Sequence edits in a minibinder against a DUF2247 family protein

Our starting design was a 65-residue minibinder that laid two helices across a DUF2247 family protein from Bacillales, covering a patch of helices and their adjoining loops. All the structures and outcomes here were computed rather than measured, with each edit's effect inferred from how a model judged the predicted interface.

The target sequence: MYKTEIITKNGFDCNWSTLFIGRQFNLISALEVTNYAVKYLENNPNANNELMLELAWEQEEVKVDNILESITSDSSSEDMKREYHKWLYSTVKETYSHSSDEDIFEEIENIFSIFNTPENMYDFFRKVSDAFYYPHDSKNTIKELVEEFLETEKELIFK

The starting binder sequence: STPAERSASLRQAIADSLAGFNRTIRAEKAANGGRISRARYEEVRRAYQADFAKLFERYVEKYSR

Predicted structure:
Amino acid sequence: MYKTEIITKNGFDCNWSTLFIGRQFNLISALEVTNYAVKYLENNPNANNELMLELAWEQEEVKVDNILESITSDSSSEDMKREYHKWLYSTVKETYSHSSDEDIFEEIENIFSIFNTPENMYDFFRKVSDAFYYPHDSKNTIKELVEEFLETEKELIFK
Amino acid sequence: STPAERSASLRQAIADSLAGFNRTIRAEKAANGGRISRARYEEVRRAYQADFAKLFERYVEKYSR
């Protein structure tokens, strides 16, 4: 499980839709959502926040997810796609930053699985596999492939 | 008051409300053969959420300056 910190340390805004997508892919705990709601109330005390008050108090995972879905019900498909790419970018970057050369392929494979084998990762994943197993024949290092992937994802976040 | 004192006060109010809720649920189970109906559980939960909303209003009034 991650913390929302991996989003914000990359300069991305973390909002309710970020949390919703994070829950959908099991990237963050229900407690992380509840803690975010508490911080939101601290910073926004005068807003009419009935759902956010419920969320700050809630302990049950299913109820947290239902309240969060209600908070984000007006978000567009395009907004949700942007939040998806924030998570994909941030998880790949976090993994690459902390992985050894020996573990990097398996850890990228785990990310590929977490996001339900996304088609936009197919070419990247294949190239990383080739570079990992056949480094002397590869035109690009794994570092270069990760940096190229991250730049492509970043463009989808800021378009 | 400071932002840290306000944050600690809010977090304590949430913790106290949840502790009260859990104690009430345990007491009602003890009085009812170790069980509580789903309907009664949700009634208690809604009552504590409503009480927390009132505590939050007082928190806002106290620290809105």

From the binder's first helix, S7 and R11 reached the target's E42, while R11 and I14 rested on its V38. Further along, binder residues S17, L18 and F21 met the target's W57, as did R45, Y48, Q49 and F52 from the second helix. One end of that second helix made polar contacts with the target's E58, E60 and K63, and the other lay over its L41, P45 and L53. This was our initial working design, meaning the best so far and the one to which each new edit was applied.

The first design carried R45K, in the binder's second helix. The arginine had lain against the target's W57 and K63, close to the latter's positive charge, and formed a salt bridge with its E58. Predicted binding was about the same. Lysine gave up K63 but kept W57 and the salt bridge, so another long, positive side chain apparently served. The working design retained arginine.

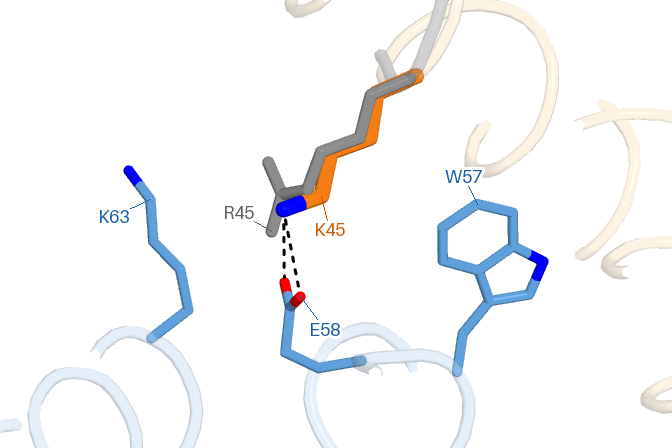
R45K beside target W57, E58 and K63, with the old side chain in gray, the new one in orange and target residues in blue. Each close-up shows one of several predicted models, with close polar atoms joined by dashes; the text goes by what most predictions agree on, which may be fewer bonds.

A turn earlier in that helix, E42N replaced the binder glutamate that paired with the target's K63. The modelled interaction hardly changed, and the edit was not kept. Asparagine found no lasting contact with the target, which suggested that this salt bridge had contributed little, as is common for charge pairs exposed to water.

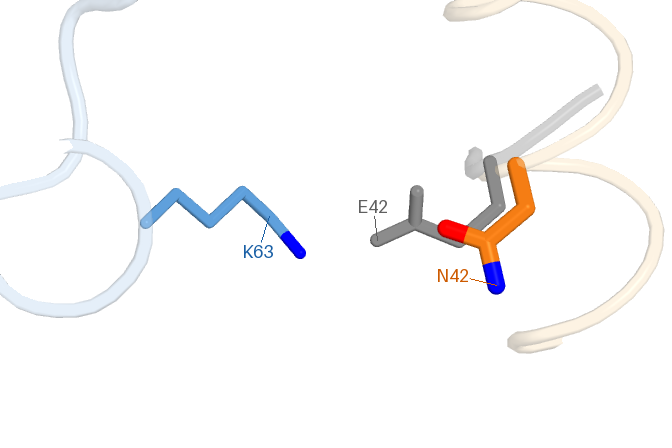
The binder edit E42N, with target K63.

In the first helix, S17V exchanged a serine that hydrogen-bonded to the target's W57 for valine. Predicted binding was far weaker, and serine stayed. The model could not place this binder reliably, leaving no new contacts to interpret. Valine has no hydroxyl and branches close to the backbone, so a lost hydrogen bond, crowding or both may have been responsible.

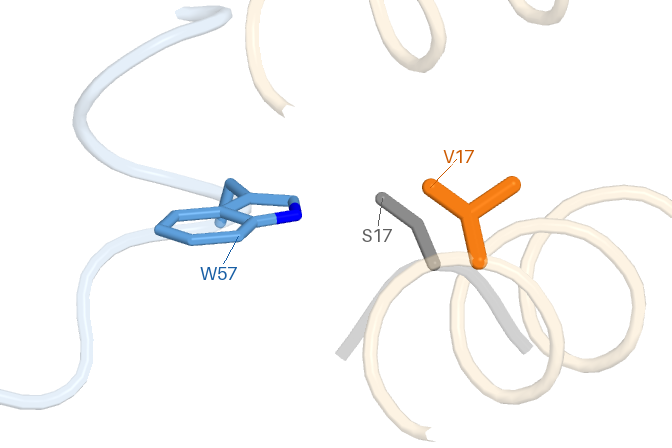
S17V overlaid on the earlier pose, next to target W57.

Next came R11N, also in the first helix, where arginine had rested on the target's V38 and formed a salt bridge with its E42. This edit was predicted to diminish binding greatly and was dropped. No dependable arrangement of the complex emerged. Short, neutral asparagine probably could supply neither arginine's reach across V38 nor its attraction to the glutamate.

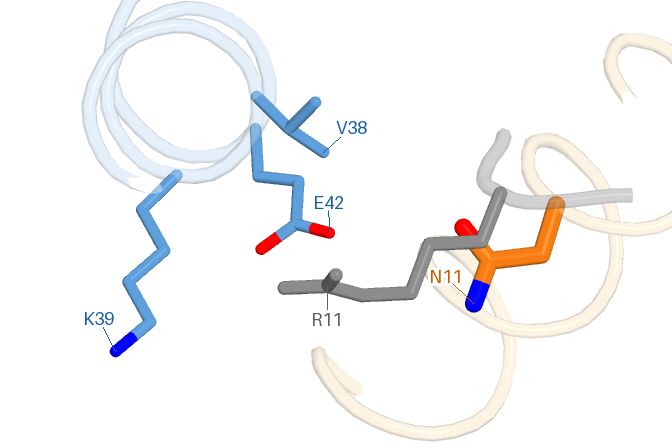
R11N overlaid on the earlier pose, with target V38, K39 and E42.

R11Y put an aromatic ring in place of that same arginine, beside the target's V38 and E42. By the model, this design was much less likely to bind, so arginine remained. Its position on the target was uncertain too. Bulk alone seemed insufficient here, perhaps because tyrosine lacks both the flexibility and the positive charge.

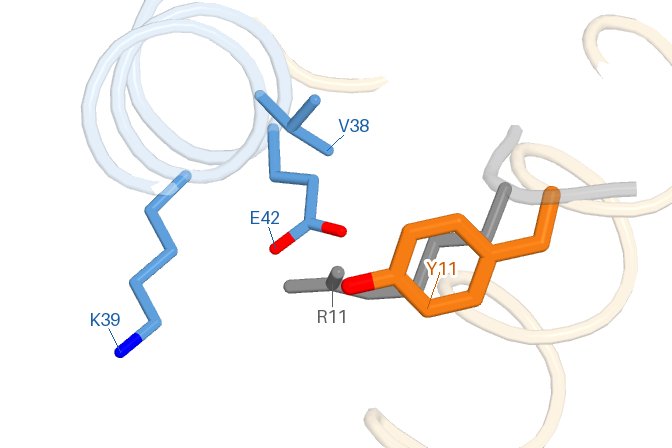
R11Y on the earlier pose, facing target V38, K39 and E42.

L18A trimmed a first-helix leucine that had nestled against the target's W57 and Q59. The modelled interaction got much weaker, and the edit was set aside. The model settled on no clear binding geometry, but a likely explanation was that alanine's lone methyl group left that stretch of the target uncovered.

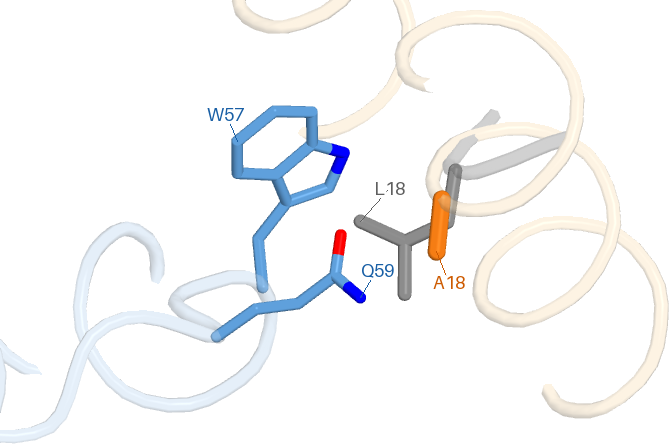
L18A superimposed on the earlier pose, with target W57 and Q59.

One turn back, I14V removed a single carbon from the binder isoleucine that touched the target's V38. Predicted binding was weaker, and the working design kept isoleucine. Valine only grazed the target's V38 and A56, and the binder's R11 also lost its contact with V38. Isoleucine's extra length seemed to keep this small hydrophobic cluster snug.

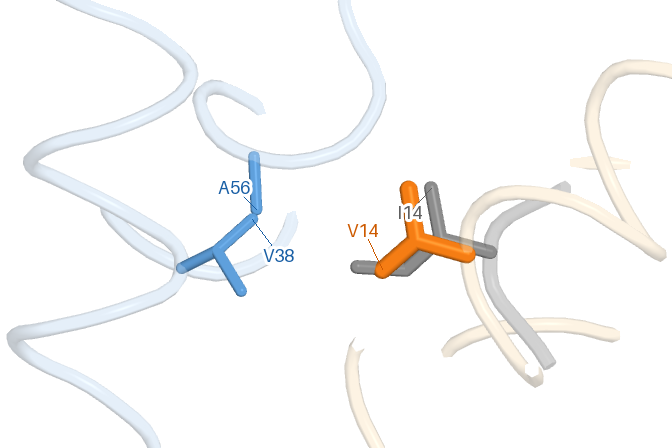
I14V near target V38 and A56.

In the second helix, R45S put serine in place of the arginine that met the target's W57, E58 and K63. Predicted binding fell sharply, and the edit went no further. There was no trustworthy pose to inspect. Since lysine had been tolerated, the position probably needed length, positive charge or both, and serine offers neither.

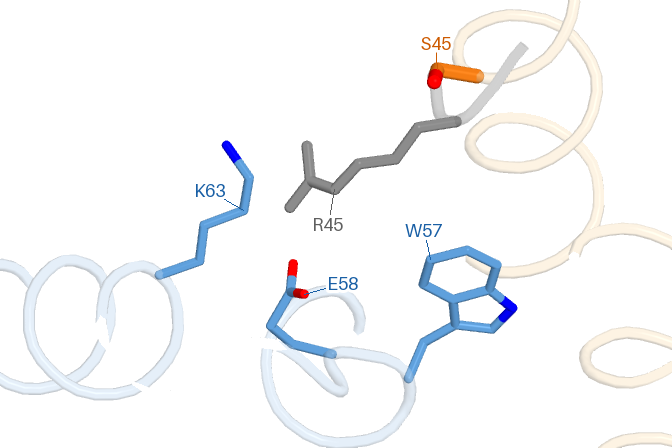
R45S overlaid on the earlier pose, among target W57, E58 and K63.

Q49L, a turn further along, changed a binder glutamine lying against the target's W57 to leucine. The edit was predicted to boost binding greatly, and this became the working design. Leucine kept the contact with W57 and also settled against the target's E54. A nonpolar side chain presumably suited the tryptophan ring and the glutamate's carbon stem better than an amide, which is costly to take out of water.

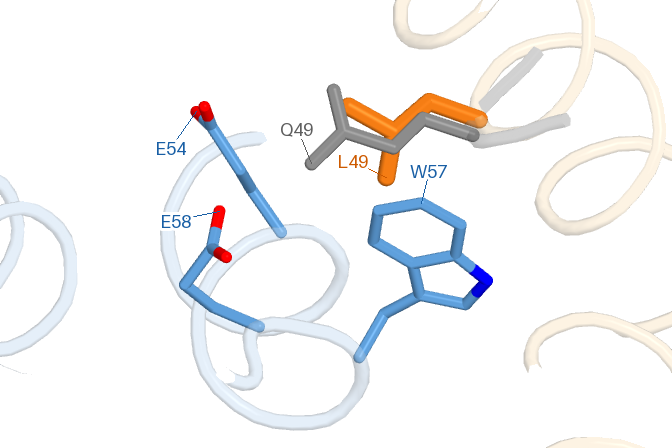
Q49L with target E54, W57 and E58.

With L49 in place, the next design added L18Q, replacing the first-helix leucine that contacted the target's W57 and Q59. Predicted binding was stronger, so the working design now carried both Q49L and L18Q. Glutamine preserved those contacts and added a hydrogen bond to the backbone of W57. Read alongside the alanine result, this suggested that the site needed enough side chain to cover it, and could also use a polar tip where the target's helix gave way to a loop.

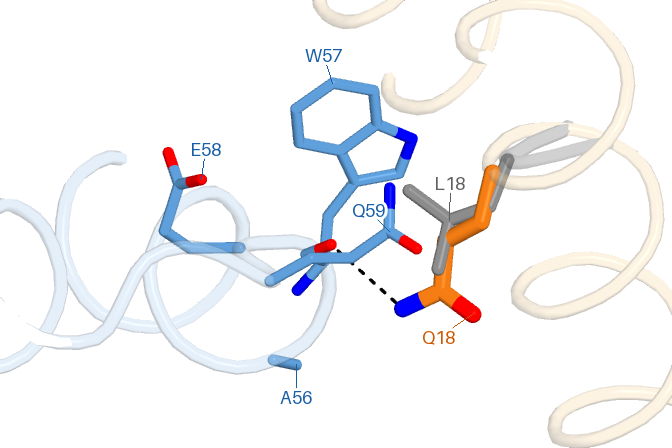
L18Q alongside target A56, W57, E58 and Q59.

F56L lay late in the binder's second helix, where phenylalanine had spanned the target's L41, P45 and L53. The modelled interaction became far weaker, and phenylalanine was retained. Leucine reached only L41. Elsewhere, the binder's L10 picked up the target's V38, but its R11 let go of V38 and E42, and its N22 lost a hydrogen bond that the working design made to the target's Q59. The broad ring may have both covered the hydrophobic patch and helped seat the other helix.

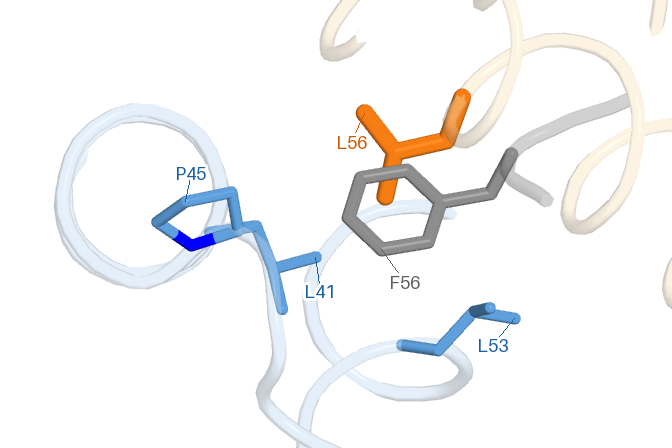
F56L against target L41, P45 and L53.

S9D introduced a negative charge early in the first helix, at a serine with no persistent target contact. Predicted binding was essentially unchanged, and the edit was not adopted. Aspartate found no partner either, consistent with a position outside the interface.

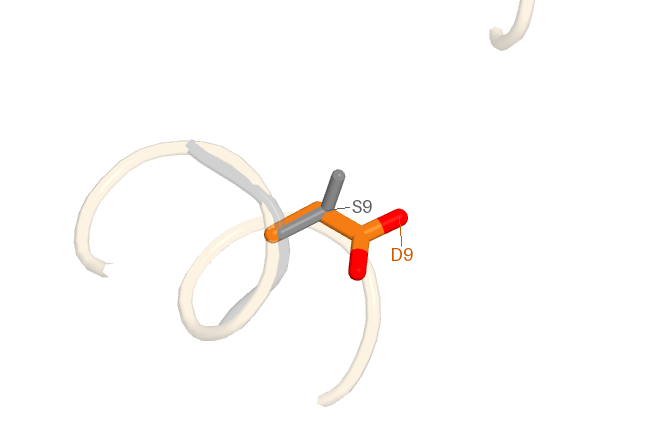
S9D, with no target residue near enough to draw.

R65Q neutralized the arginine side chain in the binder's terminal loop, which had no regular partner on the target. By the model, the design was about as likely to bind as before, so the working design stood. Glutamine likewise stayed clear of the target, and the charge there appeared to matter little.

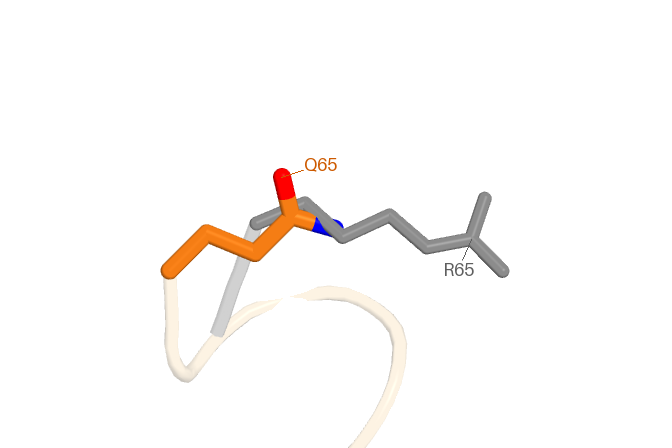
R65Q, with no target residue within drawing range.

L49W enlarged the second-helix leucine that sat against the target's E54 and W57. This was predicted to diminish binding severely, and leucine stayed. The binder took up a different pose, with its tryptophan on the target's N116, T117, P118 and E119, outside the original site. The double ring was probably too large for the space beside W57, so being hydrophobic was not enough.

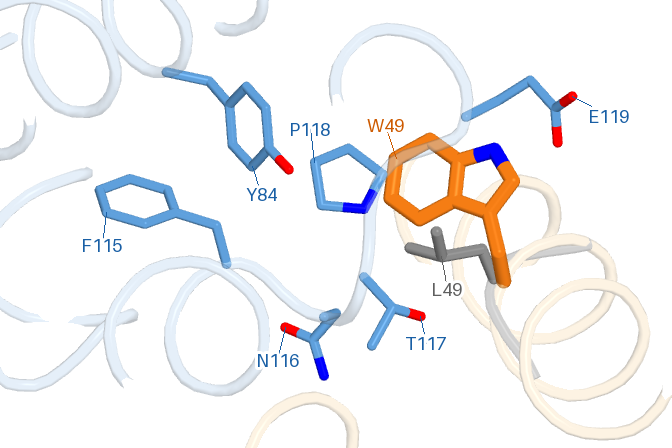
L49W with the old binder overlaid on the new pose, near target N116, T117, P118 and E119.

R38E reversed a charge near the start of the second helix, where arginine had made no sustained contact with the target. The modelled interaction was about as strong as before, and the edit was not carried forward. Glutamate did not engage the target either. The binder's distant F56 lost its contact with the target's P45, a change the local contacts did not explain.

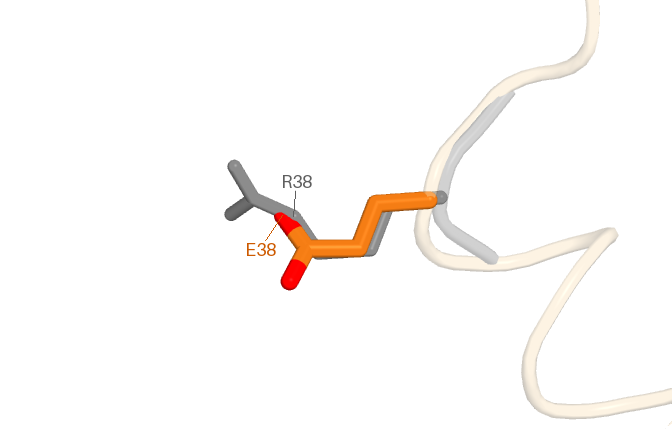
R38E, with no target residue close enough to show.

Toward the other end of that helix, V60A shortened a valine that leaned on the target's P45. Predicted binding held roughly level, and the working design kept valine. Alanine still touched the proline, so a methyl group seemed sufficient at this edge of the interface.

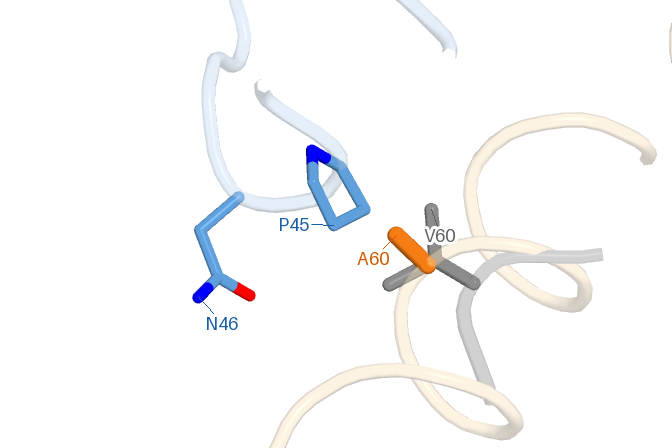
V60A beside target P45 and N46.

R11D placed aspartate in the first helix, where arginine had covered the target's V38 and paired with its E42. Predicted binding was much weaker, and the edit was discarded. The binder shifted, and aspartate held no stable contact. The links from binder S7, I14 and N22 to target E42, V38 and Q59, respectively, also disappeared. Repulsion from the target's E42 may have contributed, but neutral asparagine and tyrosine had also fared badly, so the likelier common cause was the loss of arginine's long, positive side chain.

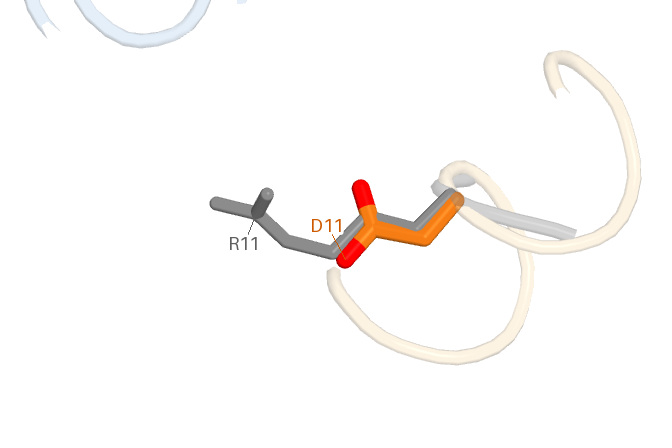
R11D with the old binder overlaid on the new pose and no target residue near enough to draw.

The best design overall was therefore the starting sequence with Q49L and L18Q. Its predicted binding was far stronger than that of the start, and its interface was modelled with confidence.

The final binder sequence: STPAERSASLRQAIADSQAGFNRTIRAEKAANGGRISRARYEEVRRAYLADFAKLFERYVEKYSR

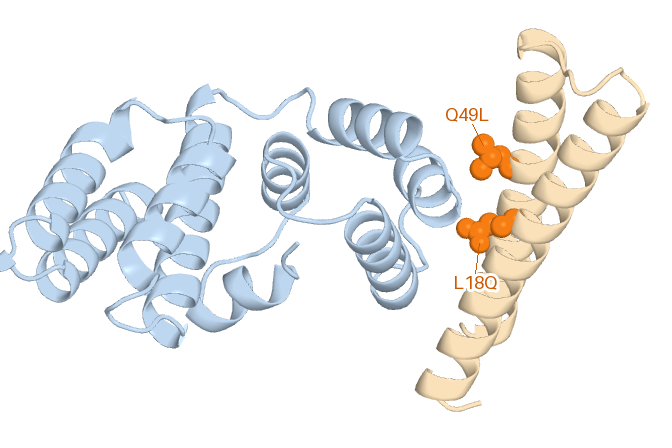
The whole final complex, with the target in pale blue, the binder in pale orange and the side chains from L18Q and Q49L as orange spheres.

So what did this target want from a binder? The predictions favored a close fit around its W57. On the binder's first helix, that meant a small hydrogen-bonding serine at 17 and a glutamine at 18 that could both cover the surface and reach the target's backbone. On the second, it meant a medium-sized hydrophobic leucine at 49 and a long, positive arginine or lysine at 45, facing the target's E58. The binder's F21 and F52 also touched the tryptophan, though neither was varied.

Beyond that cluster, the predictions favored arginine at binder position 11 for the target's V38 and E42, isoleucine at 14 for V38, and phenylalanine at 56 across the target's L41, P45 and L53. Binder positions 9, 38, 42, 60 and 65 tolerated the edits tried. The things to avoid, by the model, were smaller side chains at 14 or 56, very short ones at 18 or 45, valine at 17, tryptophan at 49, and giving up the long positive side chain at 11.